# Substitutions in a minibinder against CheW

The target is the chemotaxis protein CheW from a Bdellovibrionales bacterium.

Target sequence: MGNKEKYICFKLGDELFASPLSKVVEIYQLQDLEPIKKGVSIFLGNFNAGALEIPLLDLAKIVGRKNKTTQHEESCIVIFDLSDGPWGALVENLEGIITFDSSDIQGYSEPDSPIYGKAMGVKNTYKLINPEKMVNKIDRLRWSSNKYQTAS

Starting binder: MKKLKERLKRKIRRFYEFLKRSGYSHDHDDGRYFVPMVINGQVVYRFTDKEYTEEESLEQVDKL

Predicted starting complex, target first:
């Protein structure tokens, strides 16, 4: 009774992460976009994806990495389908699309983090990120609606 | 335009290498194919209901 699911795998710094592919809408290459001005804390700003303006998150900061996120030629924006609409996450490299069986996954959580486990691949272990937990729903509404008028 | 087309084609070829390296197979049961699309002069990886071979994907660039 295998329960297999495909995951998009990526790097943040020198660490490997993965999220369910079913949550991905599409992926943009960073070098093809206009330069993104720095936002506030984990919010990098907004970018245009076709006709939509989509908020962009610094996923490395969200998972607690201390080093600056490096934006380089292979960096990508992964657009996740969240309950309140699409949100983008900056990743440094796409590493693969890997199928994990439920037996490959060990559940755990990290404090104040979207990480909910790890998946054991053939050569590597990947920390699992739940995209819905990248930002709480109140902050998502405020940022995507520009309701942080007092913070500007 | 010639430099843009070369860059777009290189990105499309890299995408198919990425899929091969991953061992990814498109799954017809879900009716979704993860493919490189040329949109507004950019290569965007998105899901479609139609499979494209590498050659068919490269042809998108020739139509620009």
């Amino acid at each position: 009774m295998g329960n297999k699911e495909k995951y998009i795998c990526f790097k943040l710094g020198d660490e490997l992460f993965a999220s369910p592919l079913s949550k991905v809408v599409e992926i943009y290459q960073l070098q093809d976009l206009e330069p993104i001005k720095k936002g506030v804390s984990i919010f990098l700003g907004n970018f245009n994806a076709g006709a939509l303006e989509i908020p962009l998150l610094d996923l490395a900061k969200i998972v607690g990495r201390k080093n600056k996120t490096t934006q380089h030629e292979e960096s990508c924006i992964v657009i996740f389908d969240l309950s309140d609409g699409p949100w983008g996450a900056l990743v440094e490299n796409l590493e693969g699309i890997i199928t994990f069986d439920s037996s490959d996954i060990q559940g755990y959580s990290e404090p104040d983090s979207p990480i909910y486990g790890k998946a054991m691949g053939v050569k590597n272990t990947y920390k699992l990120i739940n995209p819905e937990k990248m930002v709480n729903k109140i902050d998502r509404l405020r940022w995507s609606s520009n309701k942080y008028q007092t913070a500007s | 335009m010639k430099k843009l087309k070369e860059r777009l084609k290189r990105k499309i070829r890299r995408f198919y290498e990425f899929l091969k390296r991953s061992g990814y197979s498109h799954d017809h049961d879900d009716g979704r194919y993860f493919v490189p699309m040329v949109i507004n002069g950019q290569v965007v990886y998105r899901f479609t209901d139609k499979e494209y071979t590498e050659e068919e994907s490269l042809e998108q660039v020739d139509k620009l």

All structures and binding changes here are computed predictions, not measurements.

## 1. R7H and Y24L

Q: The starting binder is the first reference. Its helix residue R7 forms a salt bridge with target D32, and loop residue Y24 rests on target K6 and I97. How would predicted affinity compare after R7H and Y24L?

A: Predicted affinity is far lower, and the model finds no reliable placement. Losing a charge pair or an aromatic contact could be responsible, but this variant cannot separate them.

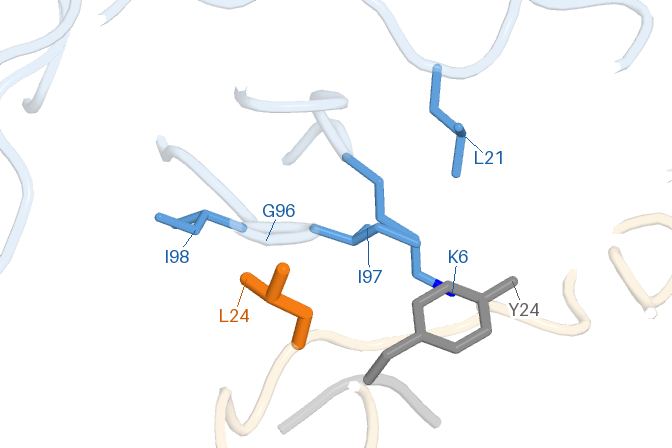
Y24L overlaid on the earlier pose near target K6 and I97, with the old side chain gray, the new one orange and target residues blue. Dashes in these pictures mark polar contacts in a single prediction; the discussion ignores those that don't recur across predictions.

## 2. V43Q

Q: Binder V43, in the second strand, only grazes target Q29 and D32. Does V43Q strengthen modelled binding?

A: No, predicted binding gets much weaker, with no dependable pose. Such faint contacts do not explain the drop. Valine favors strands, so it may support the binder's own fold.

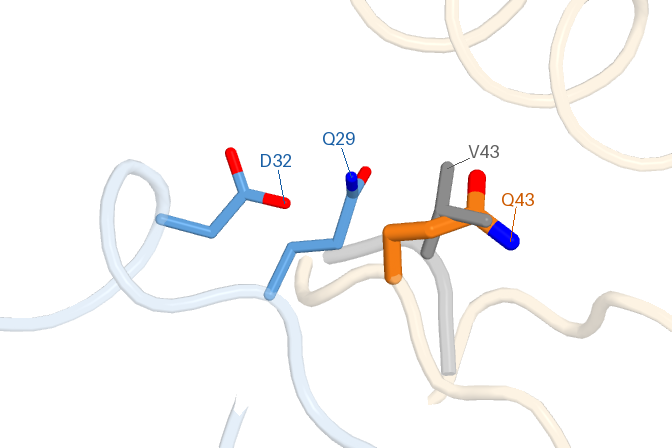
V43Q beside target Q29 and D32.

## 3. K11L and F34L

Q: Binder K11, in the helix, touches target Q31, hydrogen-bonds to Q29 and pairs with D32. Binder F34, in the first strand, covers target I27 and I97. Is the K11L, F34L variant predicted to bind more tightly?

A: No, computed binding is essentially unchanged. L11 keeps only packing against target Q29, and L34 just brushes I97. The lysine's polar bonds appear dispensable, perhaps because water competes for them.

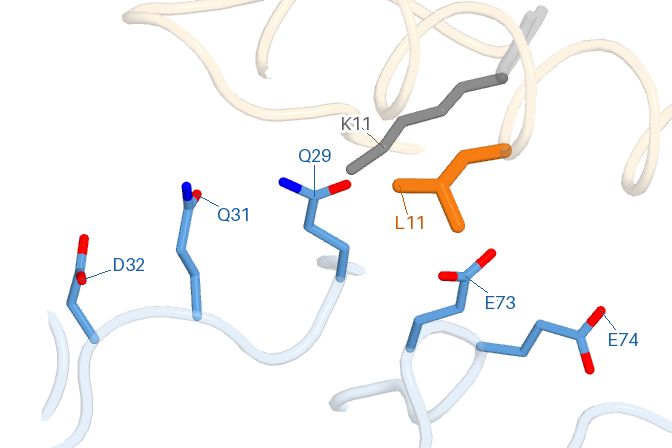
K11L near target Q29, Q31 and D32.

## 4. R46I

Q: Binder R46, in the second strand, makes a salt bridge with target E26. Is the R46I variant expected to bind less well?

A: No, comparable binding is predicted. I46 lies against target E26, and binder D29 gains contact with target K6. Packing from a strand-favoring residue may offset the lost charge pair.

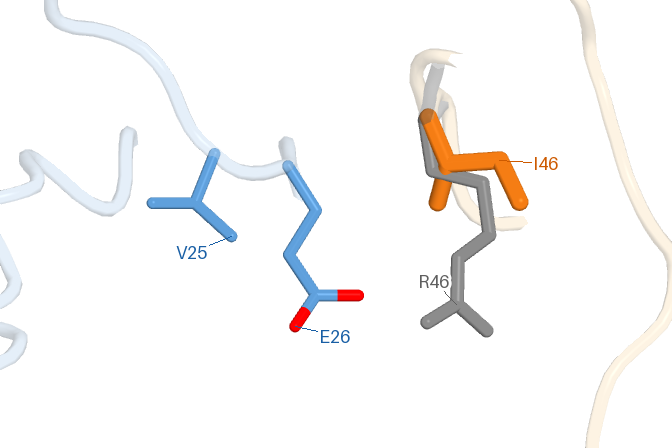
R46I next to target V25 and E26.

## 5. Y45A

Q: Binder Y45, in the second strand, pairs backbone to backbone with target I27. Its side chain touches target I27, Q29 and L94 and hydrogen-bonds to Q29. After Y45A, is the binder expected to attach better?

A: Yes, it is predicted to attach better, and this variant becomes the reference. A45 keeps only the backbone bond, while binder D27 and D29 gain contacts with target K6. Removing the bulky ring may let the binder settle more comfortably.

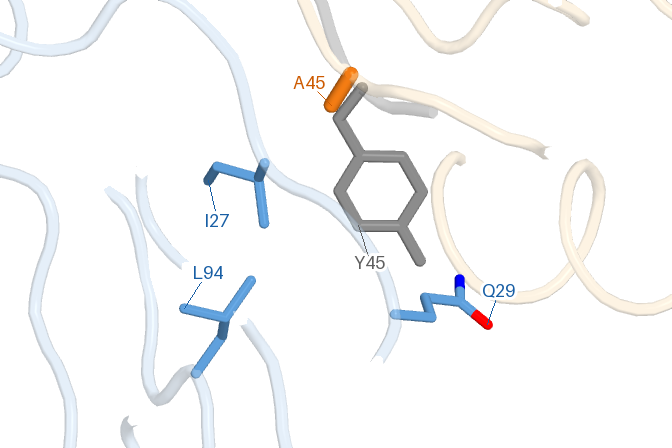
Y45A with target I27, Q29 and L94.

## 6. F18L and Q42R

Q: Binder F18, in the helix, lies across target I8 and L94 through I97. Strand residue Q42 touches target Y28 and hydrogen-bonds to the D32 backbone. Do F18L and Q42R affect computed binding at all?

A: Not really; the prediction is neutral. L18 retains target L94, E95 and G96, and binder L19 picks up I97. R42 touches target Y28, D32 and L33 and bonds to the N48 backbone. Gains and losses may cancel.

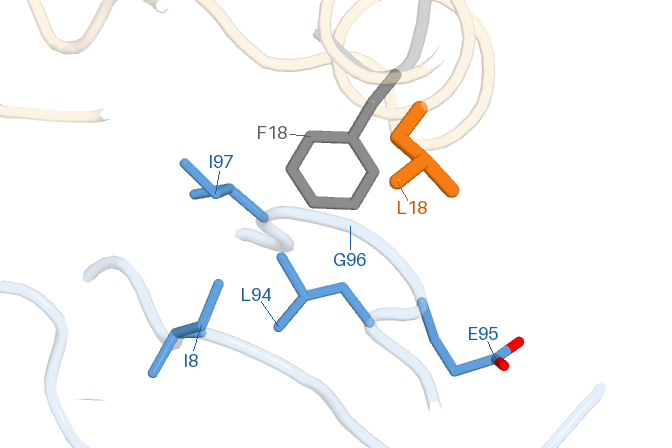
F18L against target I8 and L94 through I97.

## 7. D29R and A45G

Q: Binder loop residue D29 forms a salt bridge with target K6, and A45 holds the backbone bond to target I27. How would predicted affinity compare with D29R and A45G?

A: Modelled affinity is far lower, and no trustworthy complex emerges. Arginine could repel target K6, and flexible glycine could loosen the pairing strand. Either or both may be at fault.

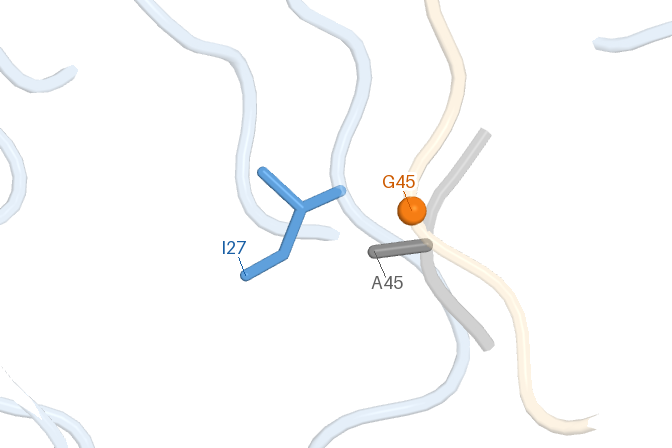
A45G opposite target I27.

## 8. R21Y and F34L

Q: Binder R21, in the helix, skims target L94, while F34 now contacts target L21, V24, I27 and I97. Do R21Y and F34L strengthen modelled binding?

A: No, predicted binding stays roughly where it was. Y21 finds no lasting partner, and L34 only grazes target I97. Leucine again seems tolerated at 34, though the contacts do not show why.

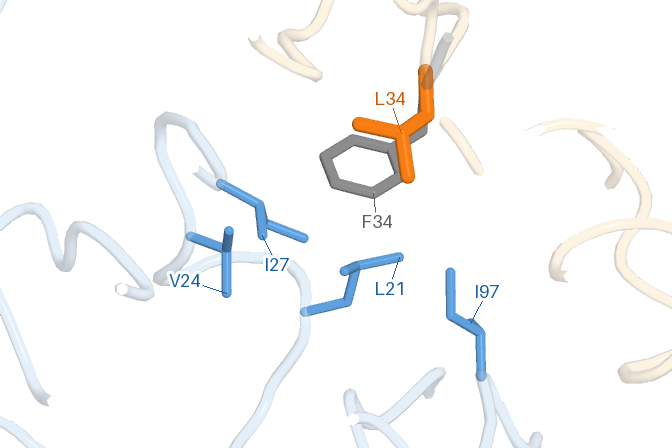
F34L among target L21, V24, I27 and I97.

## 9. K11Q and D29I

Q: Binder K11 touches target Q29 and Q31 and pairs with D32, while binder D29 pairs with target K6. Is the K11Q, D29I variant expected to bind more tightly?

A: Yes, tighter binding is predicted, making this the reference. Q11 rests on target Q29, and I29 packs against target K6 and L21. Binder R10 gains a salt bridge to target E73, and V43 a backbone bond to target Q29. Nonpolar contact with L21 may help, but neither substitution is isolated.

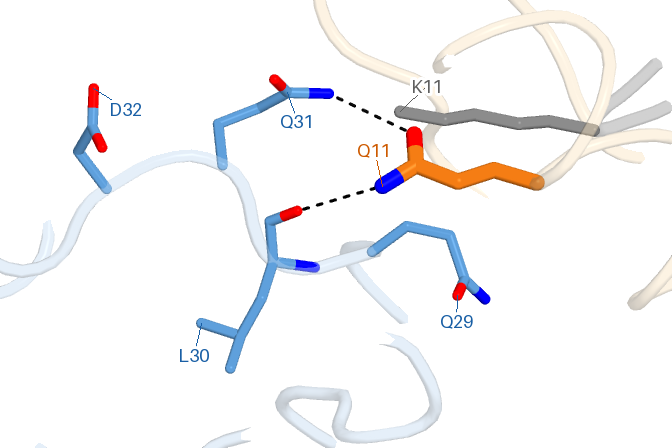
K11Q near target Q29, Q31 and D32.

## 10. N40D

Q: Binder N40 sits in a loop without persistent target contact. Is the N40D variant predicted to bind less well?

A: No, comparable binding is expected. D40 also stays clear of the target, so its added charge probably has little to act on.

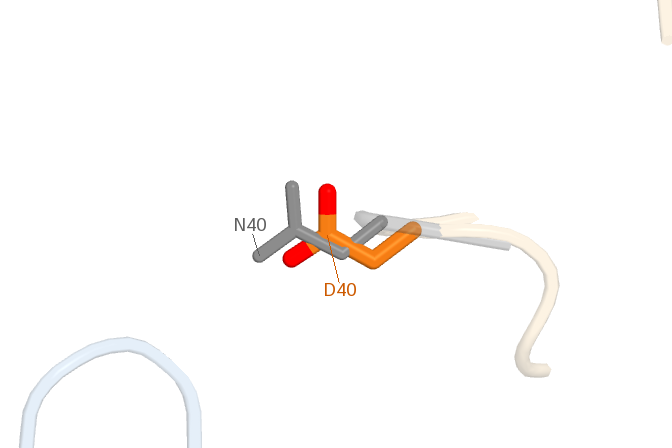
N40D, with no target residue close enough to draw.

## 11. Q11R, S22H, V44I and A45F

Q: Binder Q11 touches target Q29, and helix residue S22 nestles against target G96 and I97, bonding to the I97 backbone. Binder V44 contacts target E26 and Y28, and A45 pairs with I27. After Q11R, S22H, V44I and A45F, is the binder expected to attach better?

A: No, it is predicted to attach far less well, and its pose shifts. R11 reaches target E73 through C76, H22 trades its hydrogen bond for contact with I98, I44 keeps the same partners, and F45 adds packing on I27 and L94. Bulk at 22 or 45 may displace the binder, although the four changes cannot be disentangled.

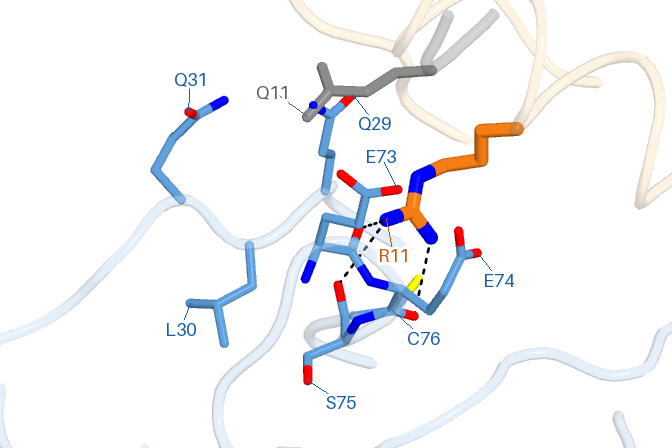
Q11R with target Q29 and E73 through C76.

## 12. L8V and I29M

Q: Binder L8, in the helix, has no stable target contact, whereas I29 leans on target K6 and L21. Do L8V and I29M affect computed binding at all?

A: Yes, they are predicted to weaken it. Neither new residue holds a target contact, and binder F47 loses target V24. Flexible methionine may fit less well than branched isoleucine, though V8 could also disturb the helix.

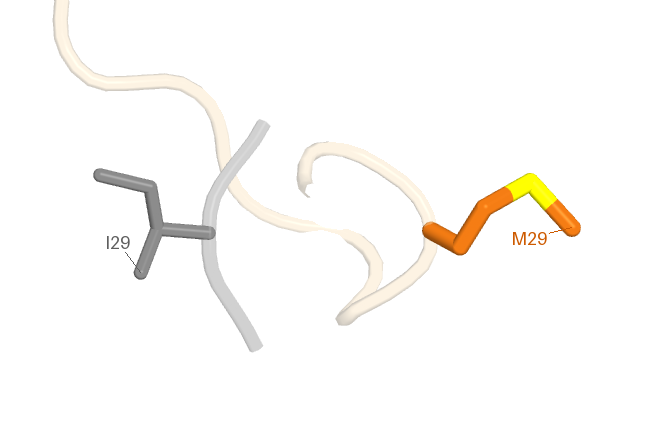
I29M with the old binder overlaid on the new pose and no target residue close enough to draw.

## 13. F18M and Y24E

Q: Binder F18 spans target L94 through I97, and Y24 rests on target K6 and I97. How would modelled affinity compare after F18M and Y24E?

A: Predicted affinity is higher, and the variant becomes the reference. M18 covers target L94, E95 and G96, while E24 moves to target I98 and T99. Binder L19 takes up contact with I97. Neither ring appears essential, and the gain may come from repacking along this target strand.

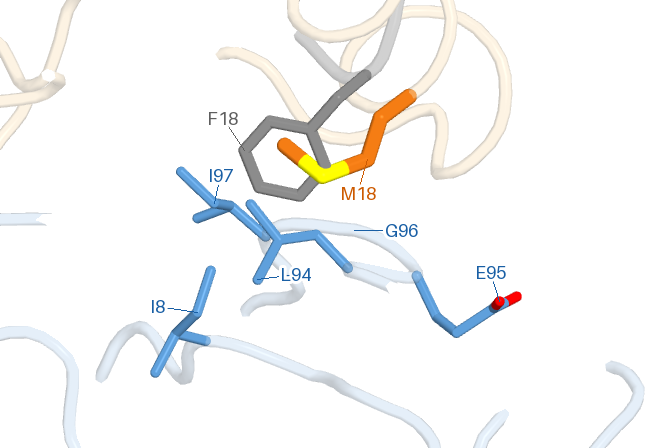
F18M beside target I8 and L94 through I97.

## 14. L19I, H26P, D27V and N40D

Q: Binder L19, in the helix, touches target I97. Loop residues H26 and D27 only brush target K6, and N40 has no steady partner. Do L19I, H26P, D27V and N40D strengthen predicted binding?

A: Yes, computed binding strengthens, and all four enter the reference. V27 packs against target K6 and I97, and binder F34 regains I97. I19, P26 and D40 make no lasting contacts. Valine's nonpolar surface plausibly helps and proline may stiffen the loop, while N40D alone was neutral earlier.

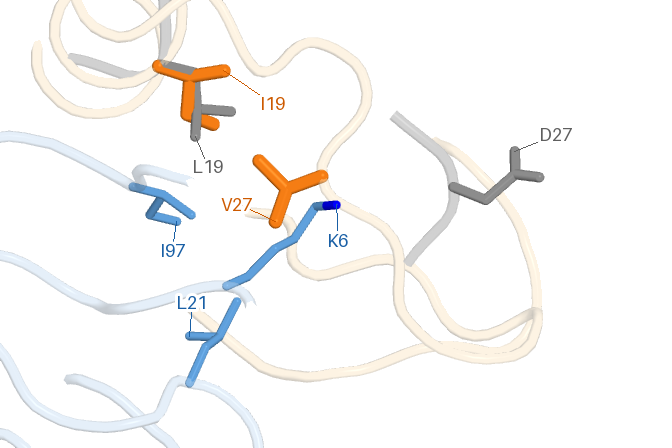
D27V and L19I near target K6, L21 and I97, with the old binder overlaid on the new pose.

## 15. F34V

Q: Binder F34 fills a hydrophobic patch formed by target L21, V24, I27 and I97. Is the F34V variant expected to bind more tightly?

A: No, predicted binding is weaker. V34 makes only glancing contact with target L21. Leucine also lost most of these contacts yet was tolerated in earlier paired substitutions, so valine may be too short to support the surrounding packing.

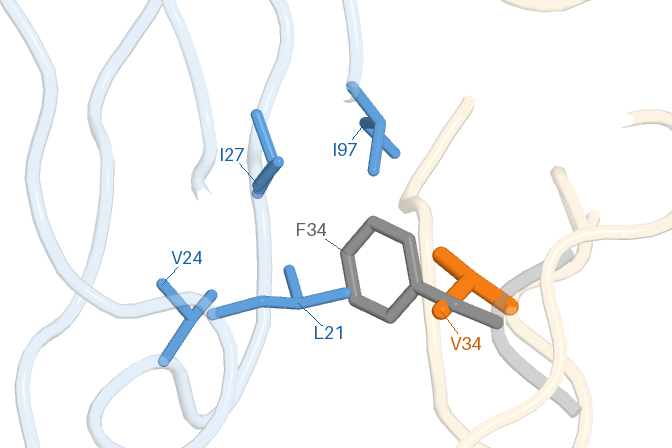
F34V facing target L21, V24, I27 and I97.

## 16. R7L

Q: Binder R7 touches target Q31 and forms a salt bridge with D32. Is the R7L variant expected to bind less well?

A: No, comparable binding is predicted. L7 contacts target Q31 and E73, and binder Q11, G41 and V43 gain hydrogen bonds to target residues 29 through 31. These may compensate, so the salt bridge seems replaceable here.

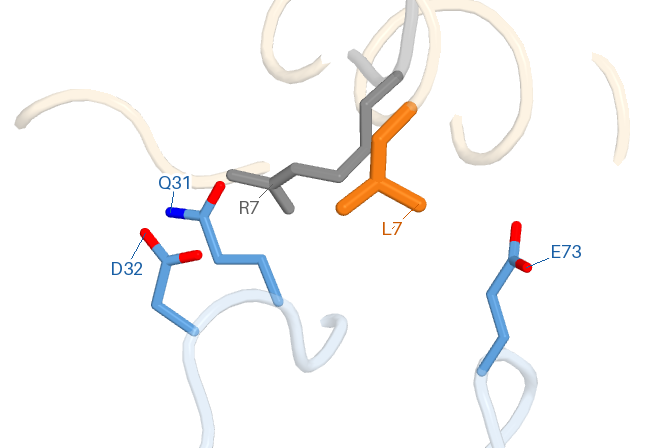
R7L near target Q31, D32 and E73.

## 17. R14A

Q: Binder R14, in the helix, lies against target E74. After R14A, is the binder predicted to attach better?

A: No, it is expected to attach about as before. A14 loses the contact, suggesting that touching this target loop contributes little.

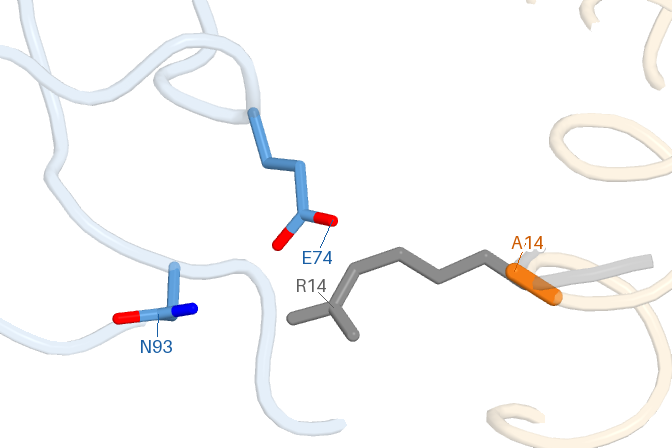
R14A with target E74 and N93.

## 18. F47H

Q: Binder F47, in the second strand, rests on target L21. Does F47H affect predicted binding at all?

A: Not really; the modelled effect is neutral. H47 instead hydrogen-bonds to the backbone of target V24, apparently an even exchange of nonpolar contact for polar.

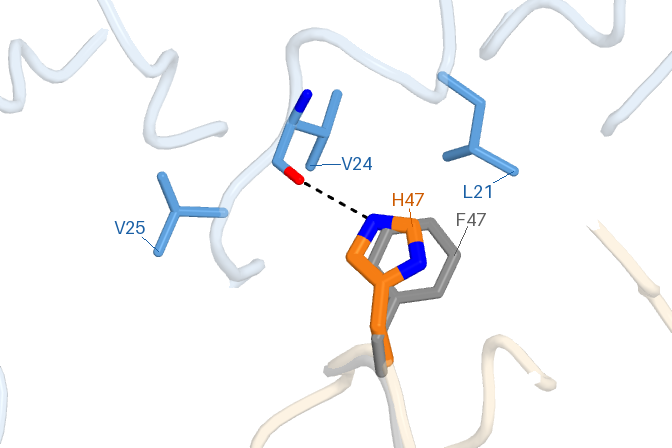
F47H beside target L21, V24 and V25.

## 19. A45V

Q: Binder A45 meets target I27 only through its backbone bond. How would computed affinity compare after A45V?

A: Predicted affinity is higher, and the substitution is kept. V45 preserves the bond and adds packing against target I27, while binder F15 gains contact with target I97. Valine likely suits the strand and fills space without tyrosine's bulk.

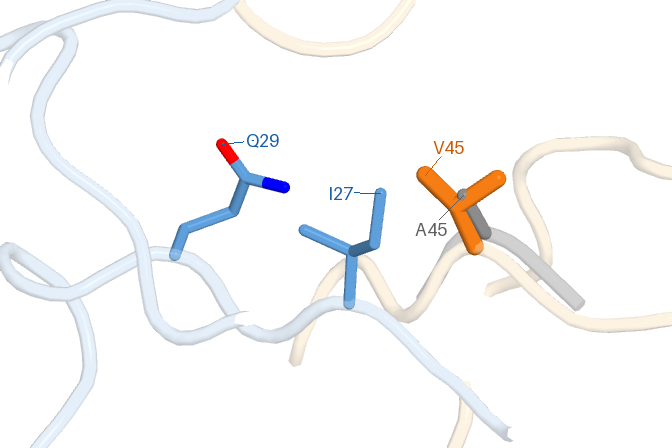
A45V opposite target I27 and Q29.

## The final design

Variant 19 is the best overall, with a confidently modelled interface and far stronger predicted binding than the start. It carries K11Q, F18M, L19I, Y24E, H26P, D27V, D29I, N40D and Y45V.

Final binder: MKKLKERLKRQIRRFYEMIKRSGESPVHIDGRYFVPMVIDGQVVVRFTDKEYTEEESLEQVDKL

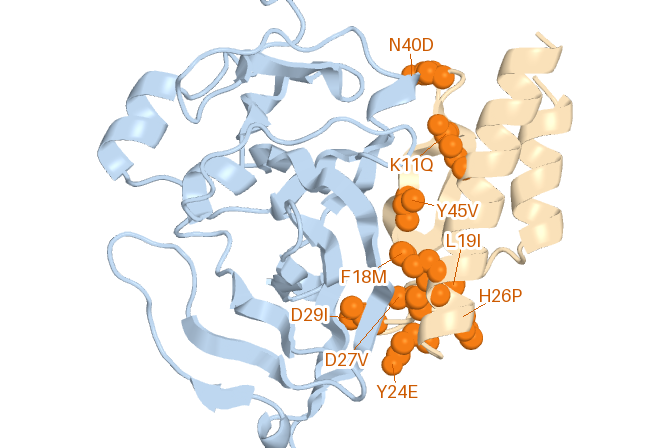
The final complex, with the target pale blue, the binder pale orange and side chains that differ from the start as orange spheres.

## What this target wants

The predictions favor a binder strand paired with target I27, with compact valine at binder position 45 and valine retained at 43. They also favor nonpolar coverage of target L21, V24, I27 and I97, supplied by binder F34 with help from V27 and I29.

Along target L94 through T99, the best design uses methionine at 18, a small hydrogen-bonding serine at 22 and glutamate at 24, which ends up pairing with target K6 and bonding to T99. Support for these three and for the loop residues comes from combined substitutions. Positive charges at binder 7, 11, 14 and 46 each appear replaceable.

The predictions argue against glutamine at 43, valine at 34 and tyrosine at 45. Glycine or phenylalanine at 45, histidine at 22 and arginine or methionine at 29 also merit caution, though each fared poorly only alongside other changes.